Biochemist: The target is a DUF4286 family protein from Porphyromonas gingivalis.

Target sequence: MVLYNITWVTEAAVEETLIDYLRSTFIPSVVSDGSMHSPALHRIEKGAQEEGVSLALHFFADQSTDIDEYWCGPGAKHIATLIGKFGNRVMGFATTMRRIEL

Starting minibinder: NNNGEETQKLRIFGEPETGGEKRPVTVDFEGPYTDESYFELIDILLKALAIDPEKFKEEIEELKEKIKKTPVNRVVIVIFQVLLRLRKKINQ

Predicted complex (target, then binder):
């Protein structure tokens, strides 16, 4: 399993609209492309002296899936659409994680 | 993983304010979990987001001091929150 996590950072006033967009548009679009599955969305608890809101959105992919190809192709289009909608009120960063057997 | 040093790989998404273009900016960053690496990231993001460092010199220095006291797993979030705040001031 490969995990792809996107951390979305925004101001408090934008949080609900961002969650609504993620739930209604971004997540369904990514899942229906067929490479990513099992989405989960979490609000990251704030640390000391932090401001705003941070959300963790993760997806899983099978080991055989080319994560880079997806997120440089169809995934990038979905990200571009989200950024275009929210403009300078949202930033995000993505990390890829590979499972270590326990 | 580079030279036995622990590093992080980040793909960063945002919209620049300059030129009236609305195309998202994607920045790929890889570096160790050190203050110097995060200072480099700040400089890269300021350029990519077209935020004038001379206009916000005091705020940027405060950010650099703040990340020295920030746990490494929170630093990128803190950077983003400050940059979002600076972008709001540009639009005032």
């Amino acid at each position: 399993m490969v995990l792809y996590n996107i951390t979305w950072v925004t101001e408090a006033a934008v949080e609900e609209t961002l969650i609504d967009y993620l739930r209604s548009t971004f997540i369904p679009s990514v899942v229906s492309d067929g490479s990513m599955h099992s989405p989960a969305l979490h609000r990251i608890e704030k640390g000391a002296q932090e401001e705003g809101v941070s959300l963790a959105l993760h997806f899983f992919a099978d080991q055989s899936t080319d994560i880079d190809e997806y997120w440089c192709g169809p995934g990038a289009k979905h990200i571009a659409t989200l950024i275009g909608k929210f403009g300078n009120r949202v930033m995000g960063f993505a990390t890829t994680m590979r499972r270590i057997e326990l | 993983n580079n030279n036995g040093e622990e590093t992080q790989k980040l793909r960063i998404f945002g919209e620049p304010e300059t030129g009236g273009e609305k195309r998202p900016v994607t920045v790929d960053f890889e570096g160790p979990y050190t203050d110097e690496s995060y200072f480099e990231l700040i400089d890269i993001l300021l350029k990519a987001l077209a935020i004038d460092p001379e206009k916000f010199k005091e705020e940027i220095e405060e950010l650099k001091e703040k990340i020295k006291k920030t746990p490494v797993n929170r630093v990128v979030i803190v950077i983003f929150q400050v940059l979002l705040r600076l972008r709001k001031k540009i639009n005032q």

Structural biologist: All structures and binding effects here are computed, and none has been tested experimentally.

Biochemist: What happens when the binder's Ile77, in its third helix, changes to Phe?

Structural biologist: Predicted binding is reduced. Ile77 rests against the target's Thr7, Ser54 and Phe93, and the ring keeps these while also reaching Ile44. However, the binder's Gln81 shifts its hydrogen bond from the backbone of target Glu51 to that of Thr10, and binder Phe80 leaves target Gly92. The extra bulk may displace its neighbours.

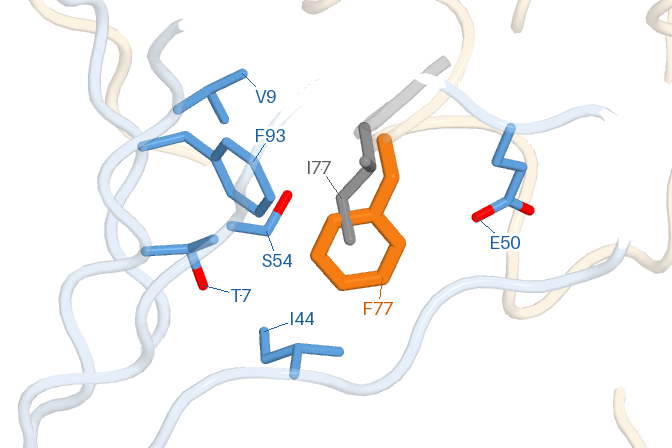
Ile77 to Phe near target Thr7, Ile44, Ser54 and Phe93, with the old side chain gray, the new one orange and the target's residues blue. In every panel, a dashed line is a polar contact in that particular model; the text goes by what most predictions agree on, which may be fewer bonds.

Biochemist: And Leu10 to Asp, in the binder's first strand?

Structural biologist: That is predicted to be deleterious. Leucine lies against the target's Phe93, whereas aspartate gives that up for a hydrogen bond to Thr95. A charged group is costly to strip of water, and the new bond probably cannot repay the lost hydrophobic contact.

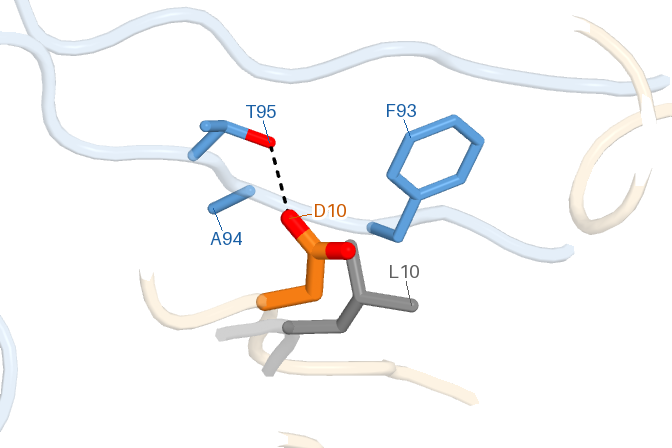
Leu10 to Asp beside target Phe93, Ala94 and Thr95.

Biochemist: How does Lys66 to Arg fare, in the binder's second helix?

Structural biologist: Predicted binding is essentially unchanged. Both positively charged side chains donate a hydrogen bond to the backbone of target Gln49. Arginine lacks lysine's additional packing against that residue, apparently at little cost. The starting design remains the incumbent.

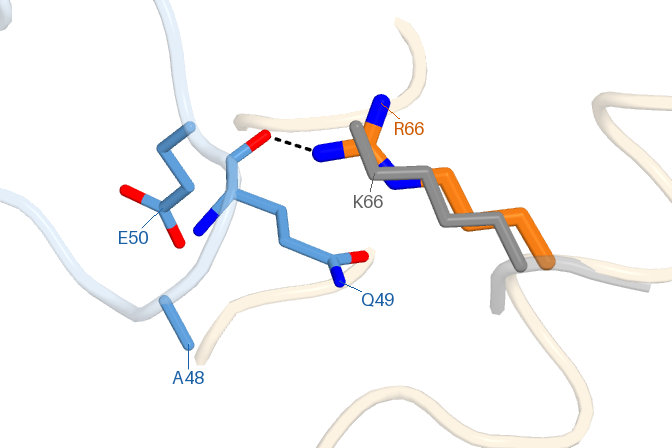
Lys66 to Arg near target Ala48, Gln49 and Glu50.

Biochemist: What about Glu15 to Gln, in the loop after the binder's first strand?

Structural biologist: It gives a large predicted gain, and this design becomes the incumbent. Both residues touch the target's Gly87, so the contacts do not explain the difference. Glutamine has nearly the same shape without the negative charge, and a neutral amide may be easier to accommodate against this target loop.

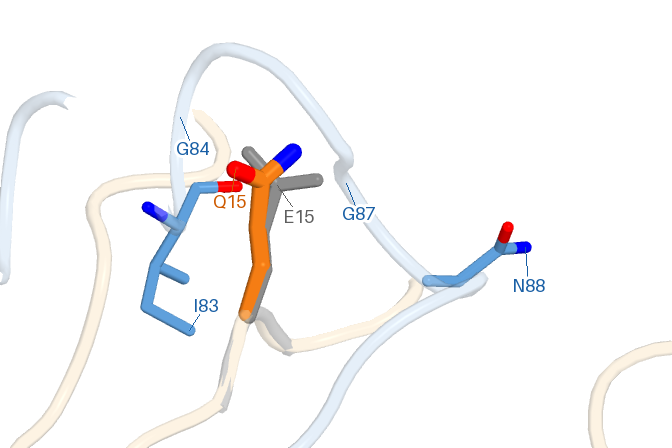
Glu15 to Gln near target Ile83, Gly84, Gly87 and Asn88.

Biochemist: With Gln15 in place, what does Arg11 to Phe do in the binder's first strand?

Structural biologist: Predicted affinity falls sharply. Arg11 forms a backbone-to-backbone hydrogen bond with target Ala94, the kind that pairs strands. Phenylalanine touches Ala94 but loses the bond. Further along the binder, Gln15 leaves target Gly87, and Glu17 loses its hydrogen bond to target Asn88. Since a side chain does not make that backbone bond itself, I infer that the ring shifts the strand and its adjoining loop.

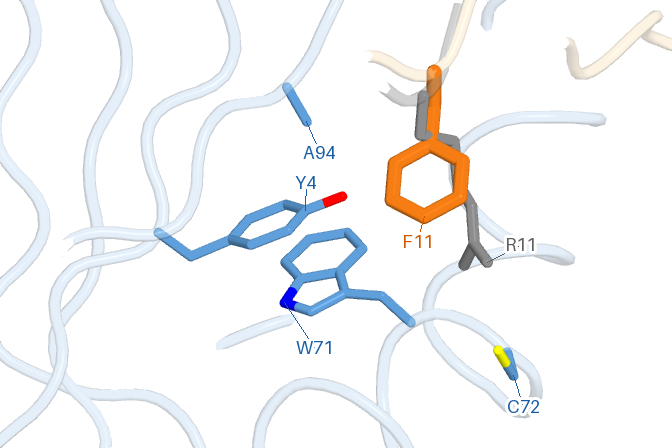
Arg11 to Phe near target Tyr4, Trp71, Cys72 and Ala94.

Biochemist: Further along that binder strand, what comes of Gly14 to Met?

Structural biologist: The edit is predicted to be neutral. Glycine only grazes the target's Ile83, while methionine reaches Met91. Elsewhere, binder Phe13 and Leu45 pick up contacts with the target, and binder Glu17 and Leu83 give some up. These changes may offset each other, and the incumbent stays.

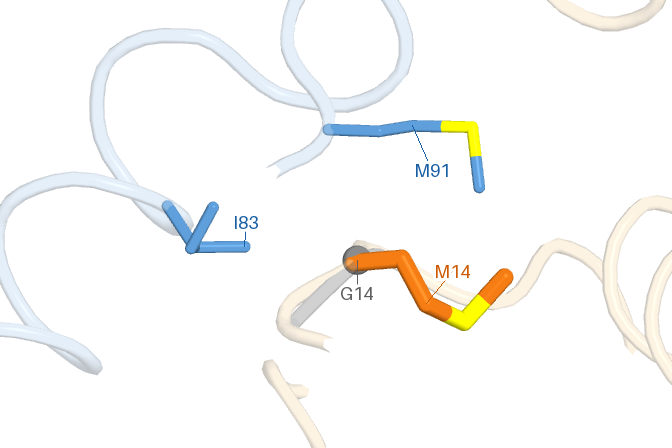
Gly14 to Met beside target Ile83 and Met91.

Biochemist: What is the effect of Arg87 to Leu, in the binder's third helix?

Structural biologist: The modelled interaction gets stronger, so Leu87 joins Gln15 in a new incumbent. Arginine leans on the target's Asn88 without making a salt bridge, and leucine keeps that contact. No new contact accounts for the gain. Plausibly, leucine covers the same spot without an unpaired charge and with less flexibility to lose on binding.

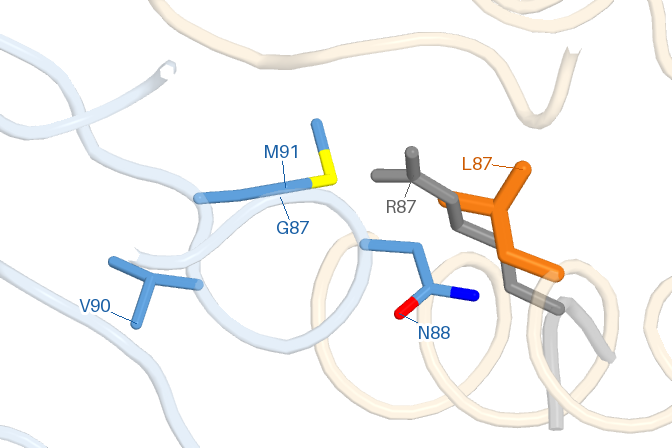
Arg87 to Leu near target Gly87, Asn88, Val90 and Met91.

Biochemist: On that incumbent, how does the binder's Gly14 to Gln turn out?

Structural biologist: There is a large predicted loss. Glycine skims the target's Ile83, Val90 and Met91, and glutamine settles against Met91, as methionine does. Contacts are even added elsewhere, so their presence alone is a poor guide. Methionine's tolerance, though on an earlier incumbent, suggests that the trouble is less about size than about a polar amide in greasy surroundings.

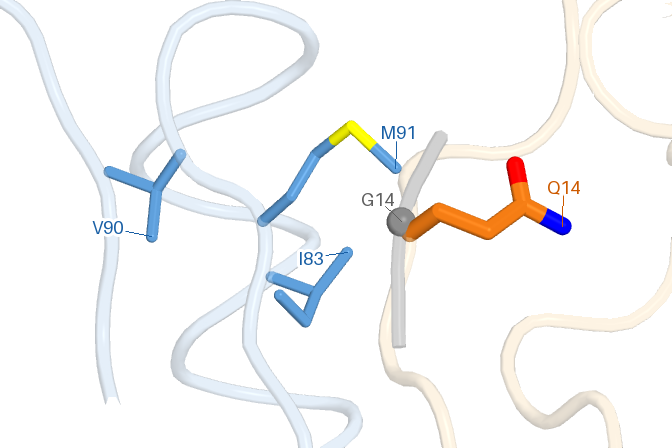
Gly14 to Gln beside target Ile83, Val90 and Met91.

Biochemist: What about Leu84 to Met, in the binder's third helix?

Structural biologist: Predicted affinity holds about steady. Leu84 nestles against the target's Val9, Arg89, Val90 and Met91, and methionine retains all but Arg89. A flexible hydrophobic side chain of similar size seems an adequate substitute, but Leu84 stays in the incumbent.

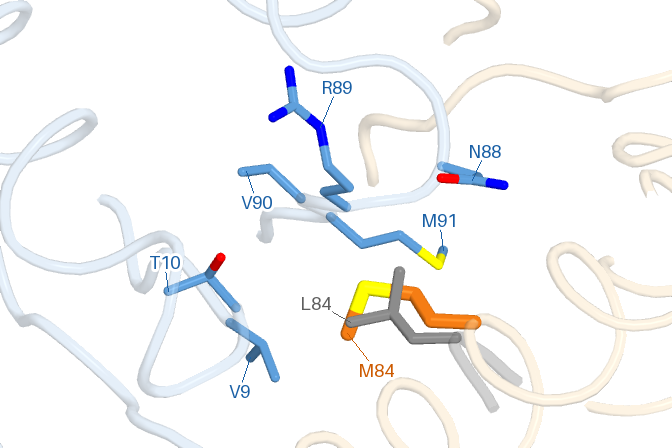
Leu84 to Met near target Val9, Arg89, Val90 and Met91.

Biochemist: And Phe29 to Val, in the binder's second strand?

Structural biologist: The modelled interaction gets much weaker. Neither residue makes lasting contact with the target, and binder Arg11 even gains a hydrogen bond to the backbone of target Trp71, so the interface contacts offer no explanation. The large ring may support the binder's own fold, which a small valine would do less well.

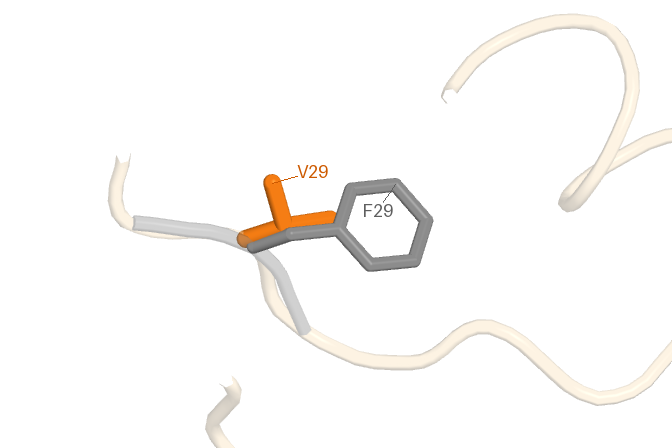
Phe29 to Val, with no target residue close enough to be drawn.

Biochemist: What does the binder's Leu84 to Thr do?

Structural biologist: It brings a predicted loss. Of leucine's partners on the target, threonine keeps only Met91, letting go of Val9, Arg89 and Val90. It is shorter and more polar than leucine or methionine, and probably leaves this patch poorly filled.

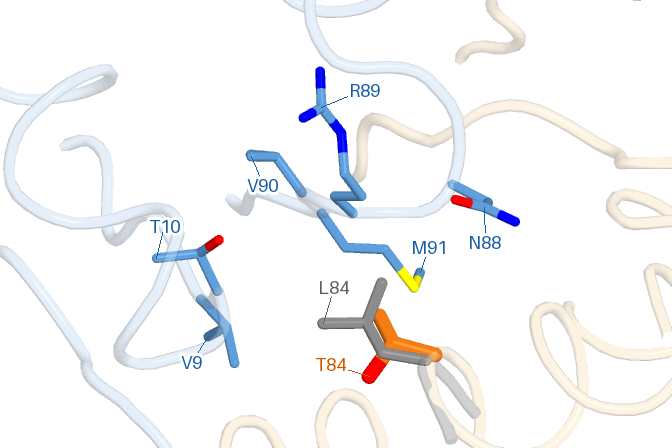
Leu84 to Thr near target Val9, Arg89, Val90 and Met91.

Biochemist: How about reversing a binder charge with Arg11 to Glu?

Structural biologist: Predicted binding is about the same, and Arg11 is retained. Glutamate preserves the backbone hydrogen bond to target Ala94 and adds a hydrogen bond to target Tyr4. Taken with the phenylalanine design, this suggests that the strand pairing matters more here than the sign of the charge.

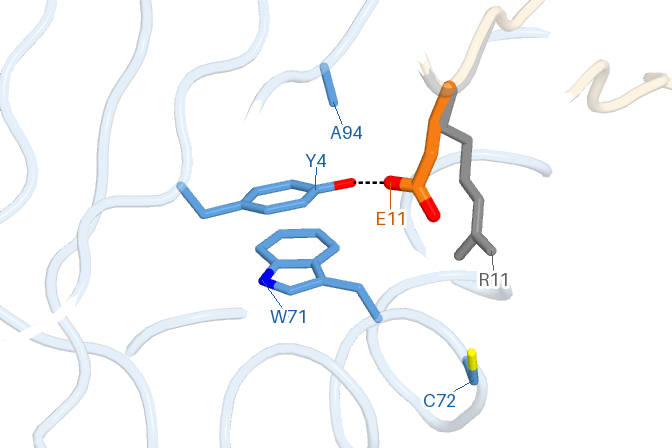
Arg11 to Glu near target Tyr4, Trp71, Cys72 and Ala94.

Biochemist: What does Lys66 to Arg do now that the binder carries Gln15 and Leu87?

Structural biologist: It is again predicted to be neutral. Lysine and arginine each hydrogen-bond to the backbone of target Gln49, and nothing else changes at the interface. Either donor seems to serve, and the incumbent keeps lysine.

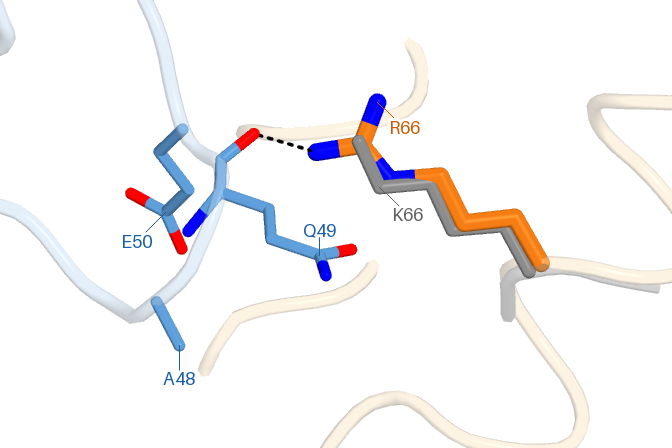
Lys66 to Arg beside target Ala48, Gln49 and Glu50.

Biochemist: And the binder's Leu84 to Phe?

Structural biologist: That is predicted to be strongly deleterious. The ring keeps all of leucine's target partners and adds Thr10, while binder Leu83 leaves target Met91. That departure also occurs with the tolerated methionine, so it is unlikely to be the cause. More likely, the site suits a medium-sized aliphatic side chain, and a rigid ring crowds it.

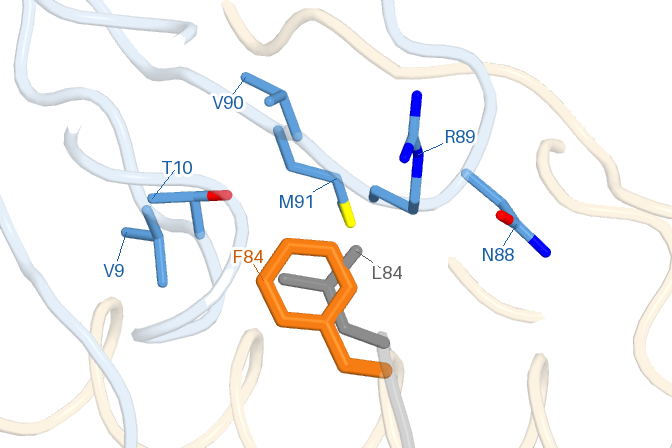
Leu84 to Phe near target Val9, Thr10, Arg89, Val90 and Met91.

Biochemist: What follows from Pro24 to Leu, in a binder loop?

Structural biologist: Predicted affinity falls. Proline sits against Ala80 and Ile83 on a target helix, and leucine extends this to Ile79, so lost contact is not the reason. Proline restricts the backbone, and it may hold this loop in a shape suited to the target.

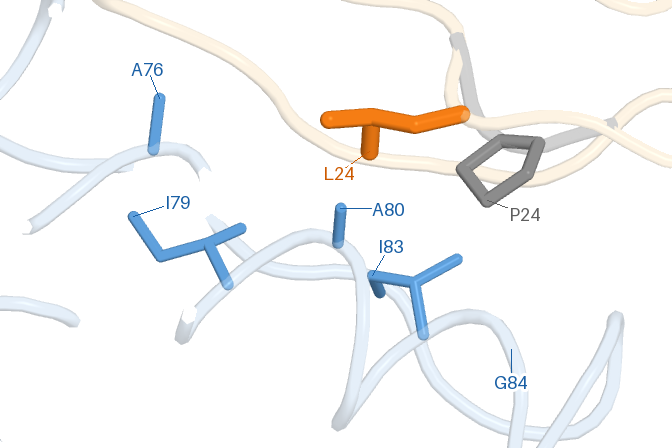
Pro24 to Leu beside target Ile79, Ala80 and Ile83.

Biochemist: What about Phe80 to Asn, in the binder's third helix?

Structural biologist: The modelled interaction is about as strong as before. Phenylalanine spans the target's Val9, Met91, Gly92 and Phe93, while asparagine reaches only Val9 and Met91. Meanwhile, binder Ile12 comes against target Phe93, and binder Arg11 bonds to the backbone of target Trp71. These may compensate for the missing ring, although binder Leu83 and Leu87 also lose contacts. Phe80 stays.

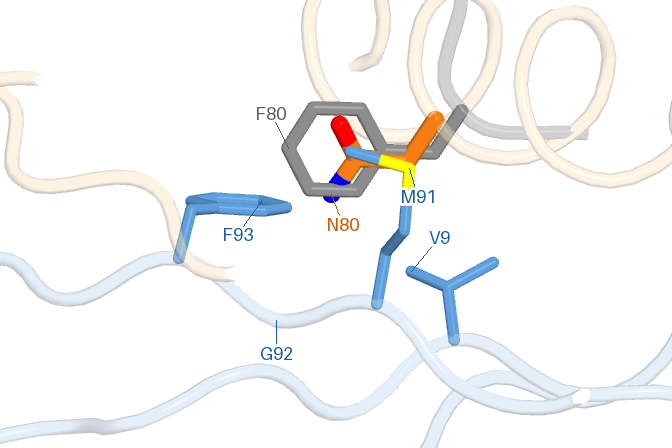
Phe80 to Asn near target Val9, Met91, Gly92 and Phe93.

Biochemist: Which design is best overall?

Structural biologist: The incumbent carrying Glu15 to Gln and Arg87 to Leu. Its predicted binding is greatly improved over the start, and its interface is modelled with confidence.

Final sequence: NNNGEETQKLRIFGQPETGGEKRPVTVDFEGPYTDESYFELIDILLKALAIDPEKFKEEIEELKEKIKKTPVNRVVIVIFQVLLRLLKKINQ

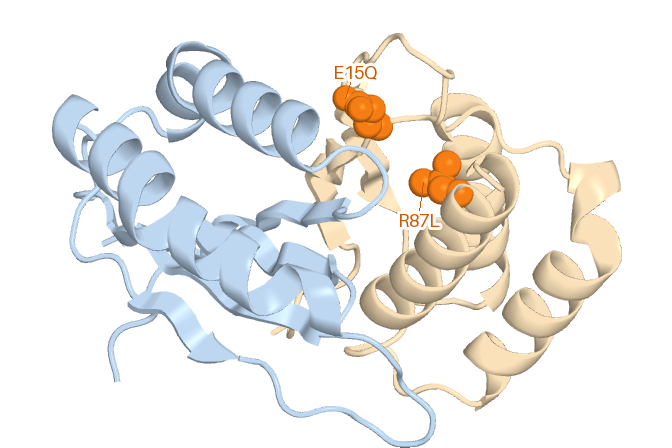
The whole final complex, with the target pale blue, the binder pale orange, and the side chains of binder Gln15 and Leu87 as orange spheres.

Biochemist: So what does this target want from a binder?

Structural biologist: The predictions favor a strand paired with the target's, through backbone hydrogen bonds from binder position 11 to target Ala94 and from binder Phe13 to target Gly92. Arginine or glutamate serves at 11. Alongside, they favor hydrophobic cover for the target's Val9, Met91 and Phe93, with binder Leu10, Ile77, and leucine or methionine at 84. Binder Phe80 lies here too, but tolerates asparagine.

Near the target's Gly87 and Asn88, where both predicted gains arise, uncharged Gln15 and Leu87 are preferred. Lysine or arginine at binder position 66 can bond to the backbone of target Gln49. Salt bridges from binder Arg74, Arg85 and Lys88 to target Glu50, Glu51 and Glu11, respectively, appear in both the starting and final models, though no edit probes them.

In the binder, the predictions argue against phenylalanine at 11, 77 or 84, against Asp10, Gln14 or Thr84, and against trading Pro24 for leucine or Phe29 for valine. Extra contact alone is not what they favor: side chains do best when their size and polarity suit the site and the strand pairing survives.